# Nanobody design against a DM2 domain-containing protein

The target is a DM2 domain-containing protein: MKPLPVSPALKKFVGAPEVSRPEAVKKIWDHIKSNNLQNPANKREIRCDDKLKSIFDGKETVGMMEIAELKACGILDKENSHI

The starting nanobody, numbered sequentially along its chain: QVQLVESGGGLVQPGGSLRLSCAASGSISIYNSMGWYRQAPGKQRELVAHISGSGRTNYADSVKGRFTISRDNAKNTVYLQMNSLKPEDTAVYYCNEWAFRWDDEEGTLVEAYDSWGQGTQVTVSS

A model of the two together, with the target as the first chain:
């Protein structure tokens, strides 16, 4: 099954023109873990570094659910999100 | 692995209606969203409708007002009601489930799945 198209920001982060949703989520979580970006008091909250801000519209923090649903990767579960 | 089984496709005249169903079996996910995509010959697969685990829906502009997605969580089944069908709706329609598990003890995403059905043909022709 061919992967879904991804946003330009996510293409830059993963380094590929296409990526599956599981692969994108894995790459994001590998980055979070290797850079210790989780709030130690609440592991569901991620403190974005510059790379994550580029994916998540400049947000200072994102929740685990936002990452899992891949808002920047074309999951259309709300207002007119990009694919 | 989850198996997705689509049904309800077929041949219909313009202005007609069809209802697609997709049942998921064997899901182990705590969180999931489901959707319908379609692919016409020579075109990219495109999102038609999506419904989140919380019930939030989203539609492609080309189908708004004509198509309605709904789900039955007890049966792990998603439906697409397609009204006022046009020849441009002709495509293979694929069911999709995006699902994942979170481990609160480890603070990590354990598994994530992107599952697709085999597709059901919808043909709108006079």
């Amino acid at each position: 099954m061919k992967p879904l198209p991804v946003s330009p920001a996510l293409k830059k982060f993963v380094g590929a023109p296409e990526v599956s949703r599981p692969e994108a989520v894995k790459k994001i979580w590998d980055h979070i873990k290797s850079n210790n970006l989780q709030n130690p008091a609440n592991k569901r909250e991620i403190r974005c570094d510059d790379k994550l801000k580029s994916i998540f519209d400049g947000k200072e923090t994102v929740g685990m659910m936002e990452i899992a649903e891949l808002k920047a990767c074309g999951i259309l579960d709300k207002e007119n999100s990009h694919i | 692995q989850v198996q997705l089984v689509e049904s309800g496709g077929g041949l219909v005249q313009p202005g007609g209606s069809l209802r697609l169903s997709c049942a998921a079996s064997g899901s182990i996910s705590i969180y999931n969203s489901m959707g319908w995509y379609r692919q016409a010959p020579g075109k990219q697969r495109e999102l038609v409708a999506h419904i989140s685990g919380s019930g939030r829906t989203n539609y492609a502009d080309s189908v708004k007002g004509r198509f309605t997605i709904s789900r039955d969580n007890a049966k792990n089944t998603v439906y697409l009601q397609m009204n006022s069908l046009k020849p441009e709706d002709t495509a293979v329609y694929y069911c999709n489930e995006w699902a994942f598990r979170w481990d609160d003890e480890e603070g990590t995403l354990v598994e994530a799945y992107d599952s697709w059905g085999q597709g059901t043909q919808v043909t709108v022709s006079s």

All structures and binding changes here are computed predictions, not measurements.

## F to V at position 100

Problem: Tell me plainly whether this CDR3 change is predicted to help or harm binding.

Solution: It helps, and is carried forward. F100 lies against the target's helical M64, M65 and A68, while V100 keeps only A68. The binder shifts, bringing its I30 onto both methionines, so the smaller side chain may let it settle more favorably.

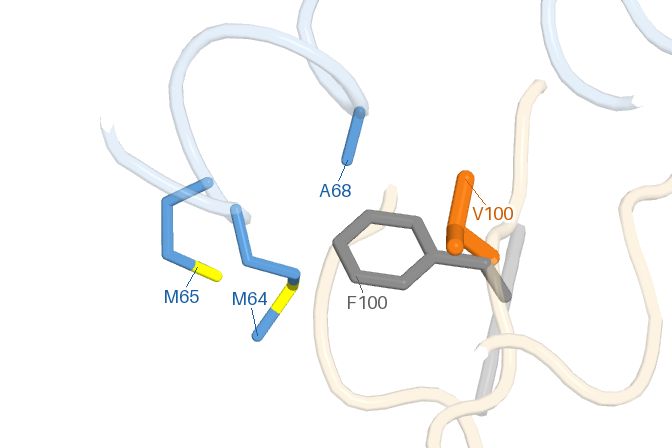
F to V at position 100 beside target M64, M65 and A68, with the old side chain gray, the new orange and target residues blue. Dashes in these pictures mark polar contacts in a single prediction; the description keeps to bonds found in a majority of the models.

## Y to R at position 113, D to G at position 114

Problem: Do these CDR3 changes improve predicted binding over the best design so far?

Solution: No, they worsen it. Y113 grazes target P22 and D114 forms a salt bridge with target R21, but the candidate has no reliable pose. Added positive charge near R21 may be unfavorable, though neither change is isolated.

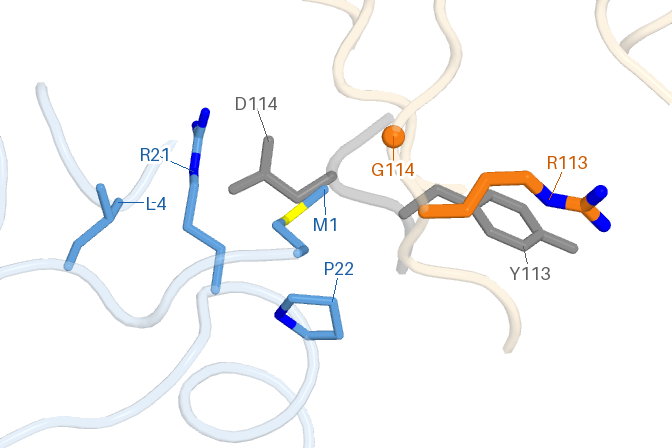
Y to R at position 113 and D to G at position 114, with target R21 and P22.

## Y to V at position 31, L to W at position 109

Problem: Are these CDR1 and CDR3 changes expected to enhance or reduce affinity?

Solution: Expected to reduce it greatly. Y31 rests on target M65, A68 and E69, and L109 on target V25 and W29. Shrinking one and enlarging the other may spoil the fit, but the candidate cannot be placed confidently enough to tell.

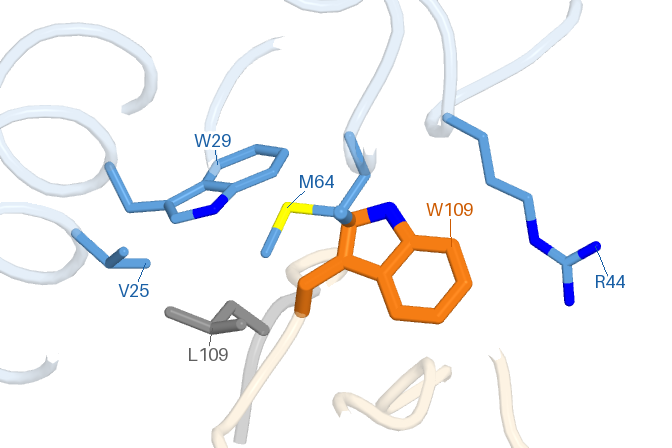
L to W at position 109, with target V25 and W29.

## Y to I at position 59

Problem: Tell me plainly whether this CDR2 change helps or harms predicted binding.

Solution: Neither, really, so it is left behind. Neither side chain holds steady contact with the target. The pose moves and binder I30 leaves target M64 and M65, at no evident cost.

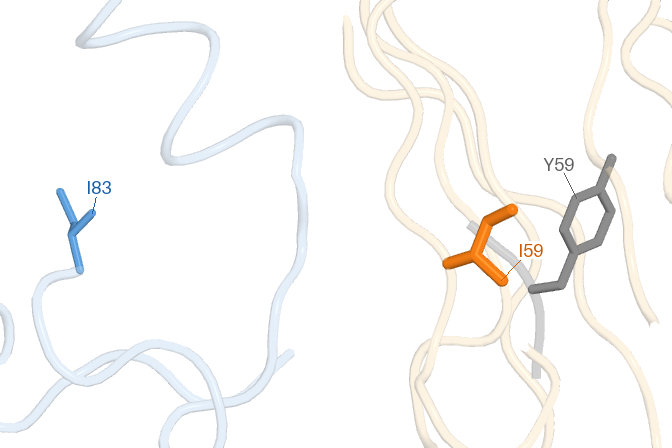
Y to I at position 59, with target I83.

## S to I at position 52, D to N at position 114

Problem: Do these CDR2 and CDR3 changes make a better predicted binder?

Solution: No, it is about the same, and neither is kept. Position 52 goes from no steady contact to brushing target E69. N114 gives up the salt bridge to target R21 and rests against target P22, suggesting that the bridge is dispensable here.

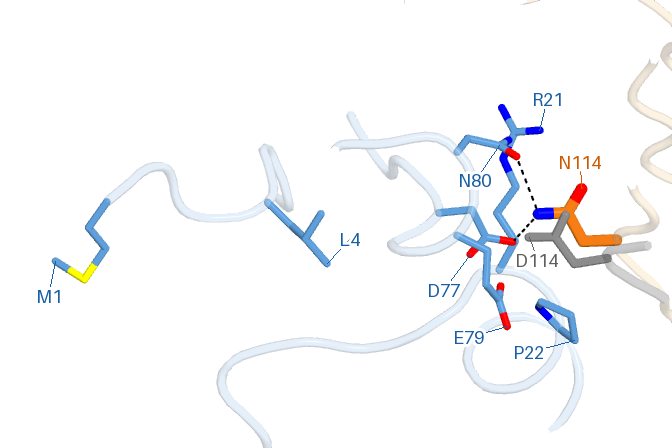
D to N at position 114, with target R21 and P22.

## V to Y at position 100, Y to E at position 113

Problem: Is this CDR3 pair expected to be affinity-enhancing or affinity-reducing?

Solution: Expected to be strongly reducing. V100 sits on target A68 and Y113 skims target P22; afterward, no dependable pose emerges. Restoring a ring at 100 may crowd the helix, but the change at 113 could equally be responsible.

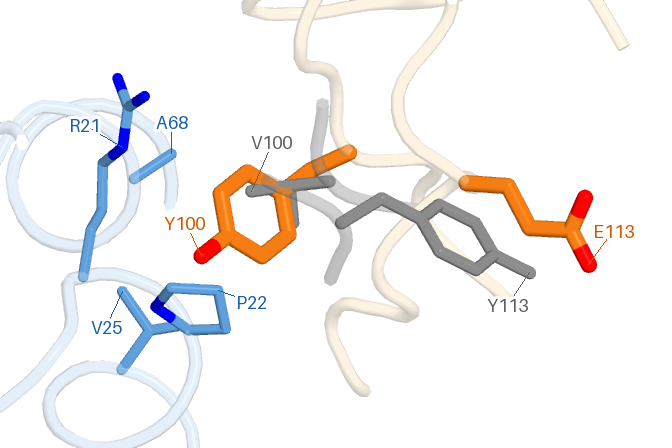
V to Y at position 100 and Y to E at position 113, with target P22 and A68.

## Y to F at position 31

Problem: Plainly, is this CDR1 change predicted to help or harm binding?

Solution: Neither, and Y31 stays. F31 covers the same target residues, M65, A68 and E69, so the tyrosine's hydroxyl appears unnecessary.

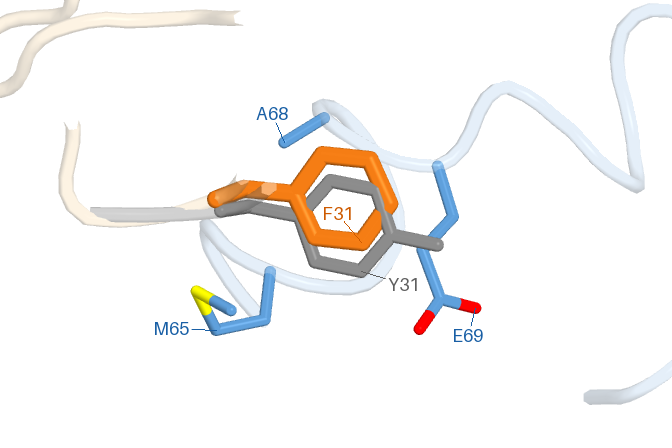
Y to F at position 31, with target M65, A68 and E69.

## Y to L at position 31, N to W at position 96

Problem: Do these CDR1 and CDR3 changes make a better binder in the prediction?

Solution: No, a worse one. L31 retains the tyrosine's partners, but W96 merely leans on target R21, where N96 makes a hydrogen bond. Binder D114 also loses its bridge to R21. Disturbing both polar partners of that arginine may be costly, although L31 could contribute.

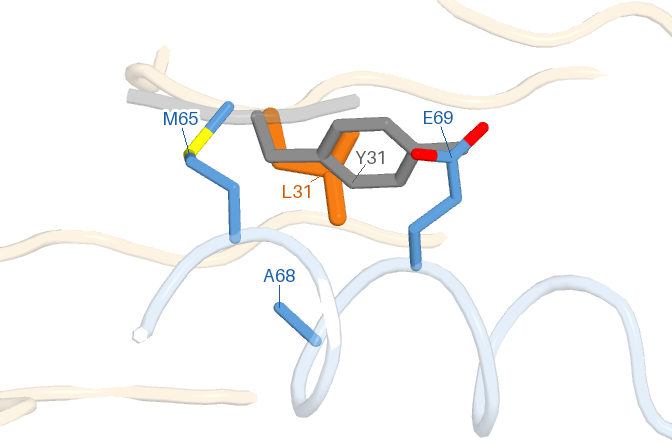
Y to L at position 31, with target M65, A68 and E69.

## L to I at position 109, D to T at position 114

Problem: Are these CDR3 changes expected to raise or lower affinity?

Solution: Expected to do neither, so both are dropped. As the pose shifts, position 109 keeps target W29 and trades V25 for M64. T114 has no steady contact, again suggesting that the salt bridge to target R21 can be spared.

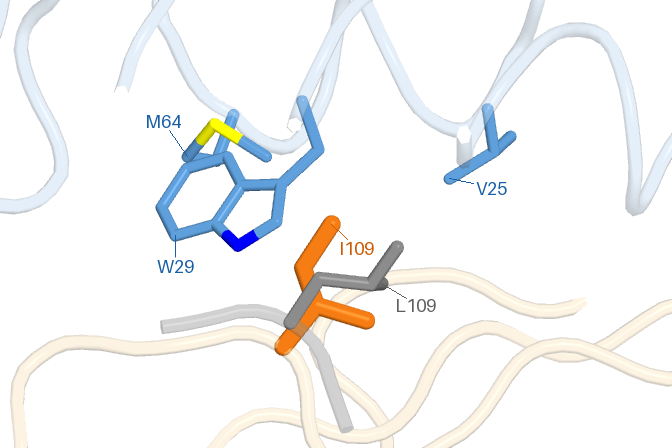
L to I at position 109, with target V25, W29 and M64.

## I to S at position 30, G to F at position 107

Problem: Tell me plainly whether these CDR1 and CDR3 changes help or harm predicted binding.

Solution: They help, and both carry forward. S30 relinquishes target M64 and M65. G107 offers backbone hydrogen bonds to target K33 and Q38, whereas F107 nestles against target K43, R44 and M64. Binder D104 loses its bridge to R44. A ring suits methionine and the long stems of basic residues, which may explain the gain, though the changes come together.

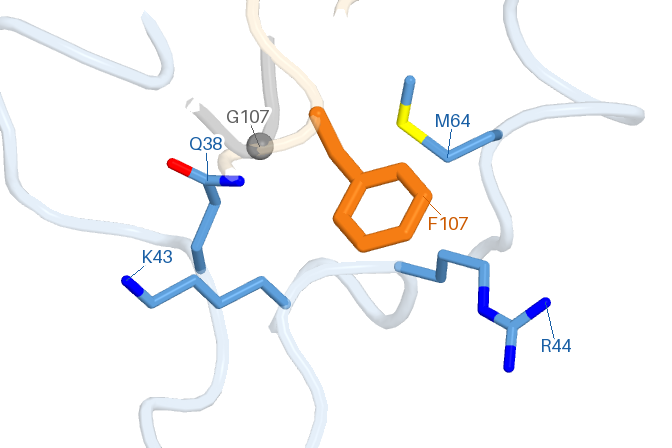
G to F at position 107, with target Q38, K43, R44 and M64.

## T to D at position 108, L to N at position 109

Problem: Does this CDR3 pair make a better predicted binder?

Solution: Yes, it does, and joins the best design so far. T108's hydrogen bond to target K33 becomes a salt bridge with D108, while N109 withdraws from target V25, K26 and W29. In the shifted pose, binder F107 reaches W29 and binder E105 pairs with target R44. Better charge matching is plausible, but neither change earns credit alone.

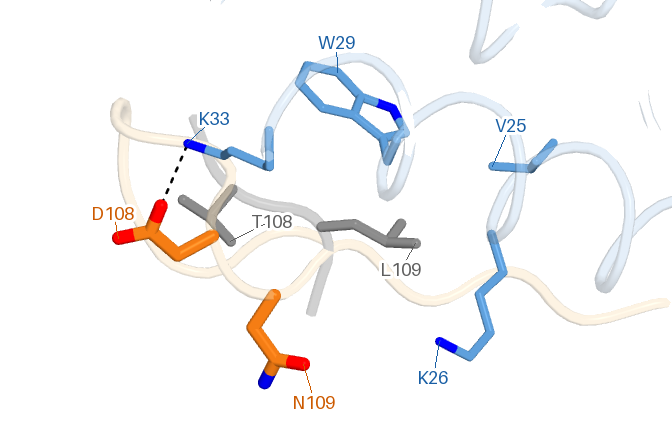
T to D at position 108 and L to N at position 109, with target V25, K26, W29 and K33.

## N to D at position 58

Problem: Is this CDR2 change expected to be affinity-enhancing or affinity-reducing?

Solution: Expected to be neither, and N58 remains. Neither residue steadily touches the target. Binder L47 loses contact with target N80, apparently without penalty.

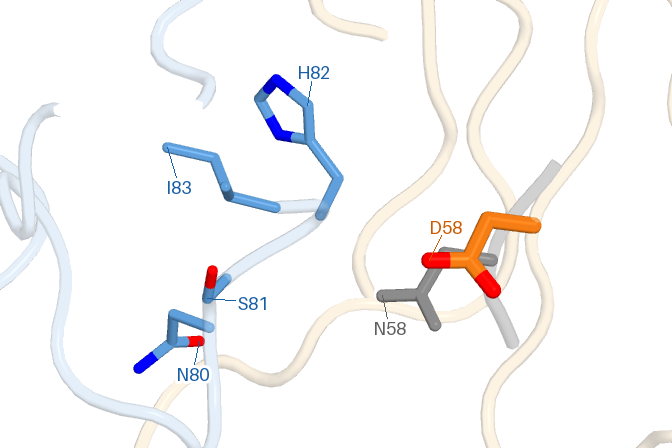
N to D at position 58, with target N80 through I83.

## F to L at position 107

Problem: Plainly, does this CDR3 change help or harm predicted binding?

Solution: It harms. L107 still meets target W29, R44 and M64, and adds a backbone hydrogen bond to W29, but loses K43. With the change isolated, we can infer that a broad ring suits this site better than a branched chain.

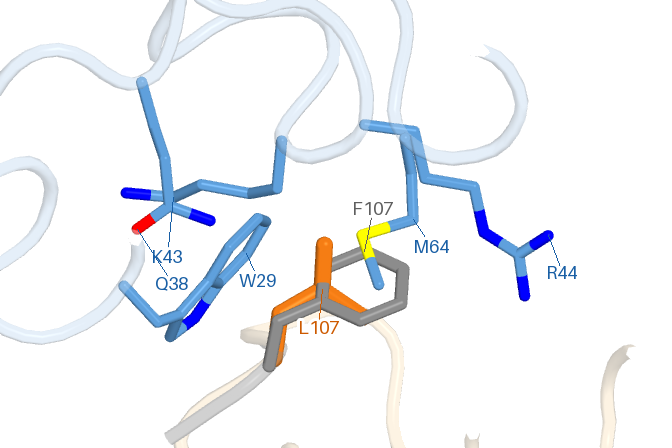
F to L at position 107, with target W29, K43, R44 and M64.

## N to L at position 58, F to K at position 107

Problem: Do these CDR2 and CDR3 changes make a better predicted binder?

Solution: No, a far worse one. Position 58 stays clear of the target. K107 loses target W29 and puts positive charge beside target R44, whose bridge to binder E105 disappears. Repulsion is a likely cause, though L58 is not tested separately.

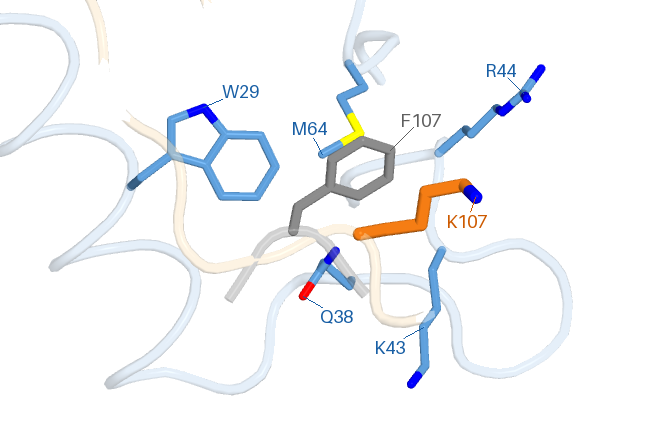
F to K at position 107, with target W29, Q38, K43, R44 and M64.

## E to D at position 105, F to H at position 107

Problem: Are these CDR3 changes expected to enhance or reduce affinity?

Solution: Expected to reduce it. The shorter D105 no longer bridges to target R44. H107 keeps target K43, R44 and M64, but its smaller, more polar ring misses W29. Either loss could matter.

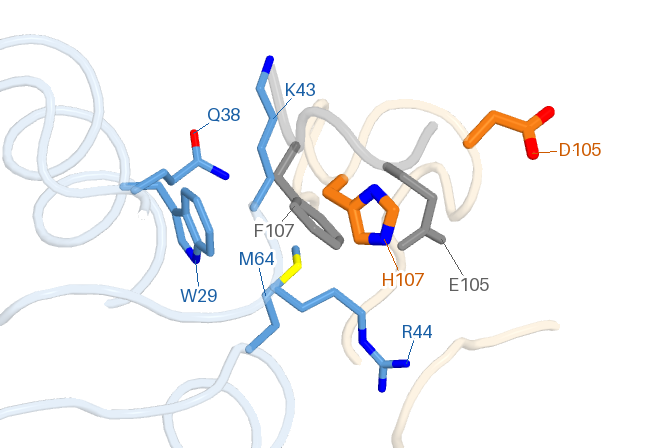
E to D at position 105 and F to H at position 107, with target W29, K43, R44 and M64.

## F to L at position 107, D to G at position 108

Problem: Tell me plainly whether this CDR3 pair helps or harms predicted binding.

Solution: It harms. G108 forfeits the salt bridge to target K33. This time L107 keeps all the phenylalanine's partners, including target K43, so quality of fit may matter more than touching them. Since L107 alone is also unfavorable, the glycine's share is unclear.

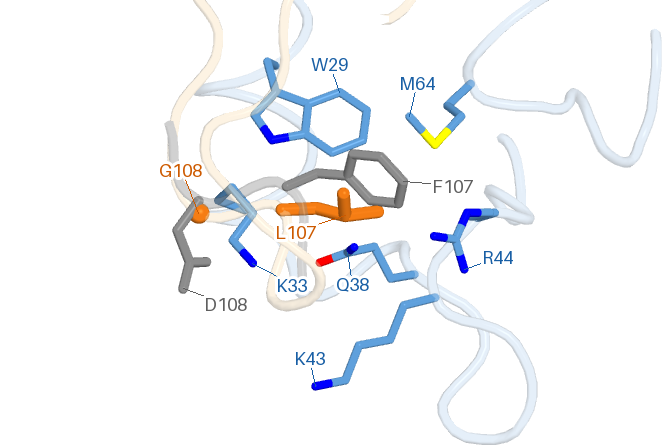
F to L at position 107 and D to G at position 108, with target W29, K33, K43, R44 and M64.

## W to Y at position 98

Problem: Does this CDR3 change make a better binder in the prediction?

Solution: No, a worse one. Y98 preserves contact with target R21 and the hydrogen bond to target A68's backbone, but loses target P22, V25 and L70. Tryptophan's larger ring probably covers this nonpolar patch better.

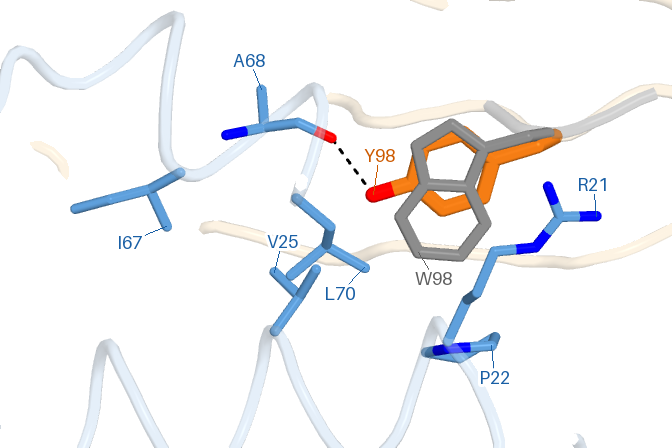
W to Y at position 98, with target R21, P22, V25, A68 and L70.

## What this target wants from a binder

The best design overall carries I to S at position 30, F to V at position 100, G to F at position 107, T to D at position 108 and L to N at position 109. Its modelled interface is confident, and it is predicted to bind far better than the start.

Its sequence: QVQLVESGGGLVQPGGSLRLSCAASGSISSYNSMGWYRQAPGKQRELVAHISGSGRTNYADSVKGRFTISRDNAKNTVYLQMNSLKPEDTAVYYCNEWAVRWDDEEFDNVEAYDSWGQGTQVTVSS

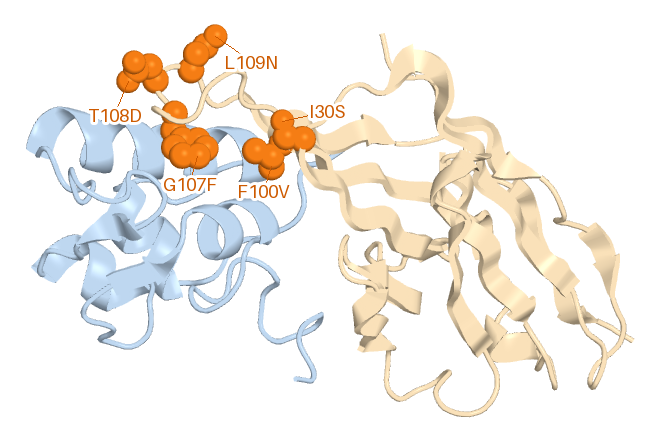
The final complex, with the target pale blue, the binder pale orange and changed side chains as orange spheres.

The predictions favor an interface carried mainly by CDR3: tryptophan at 98 over target P22, V25 and L70, compact valine at 100 against target A68, and phenylalanine at 107 among target W29, K43, R44 and M64. Around that phenylalanine, binder E105, E106 and D108 pair with target R44, K43 and K33, respectively, though their separate contributions are untested.

Tyrosine and phenylalanine serve similarly at 31, and polar N96 suits target R21. The binder's framework residues Y37, R45, Y94 and W116 meet the target's N-terminus but are never varied.

The predictions argue against shrinking W98 or replacing F107, especially with a positive charge facing the target's basic loop. They also suggest caution with charged residues at 113 and added bulk at 96, 100 or 109, though that evidence comes from paired changes.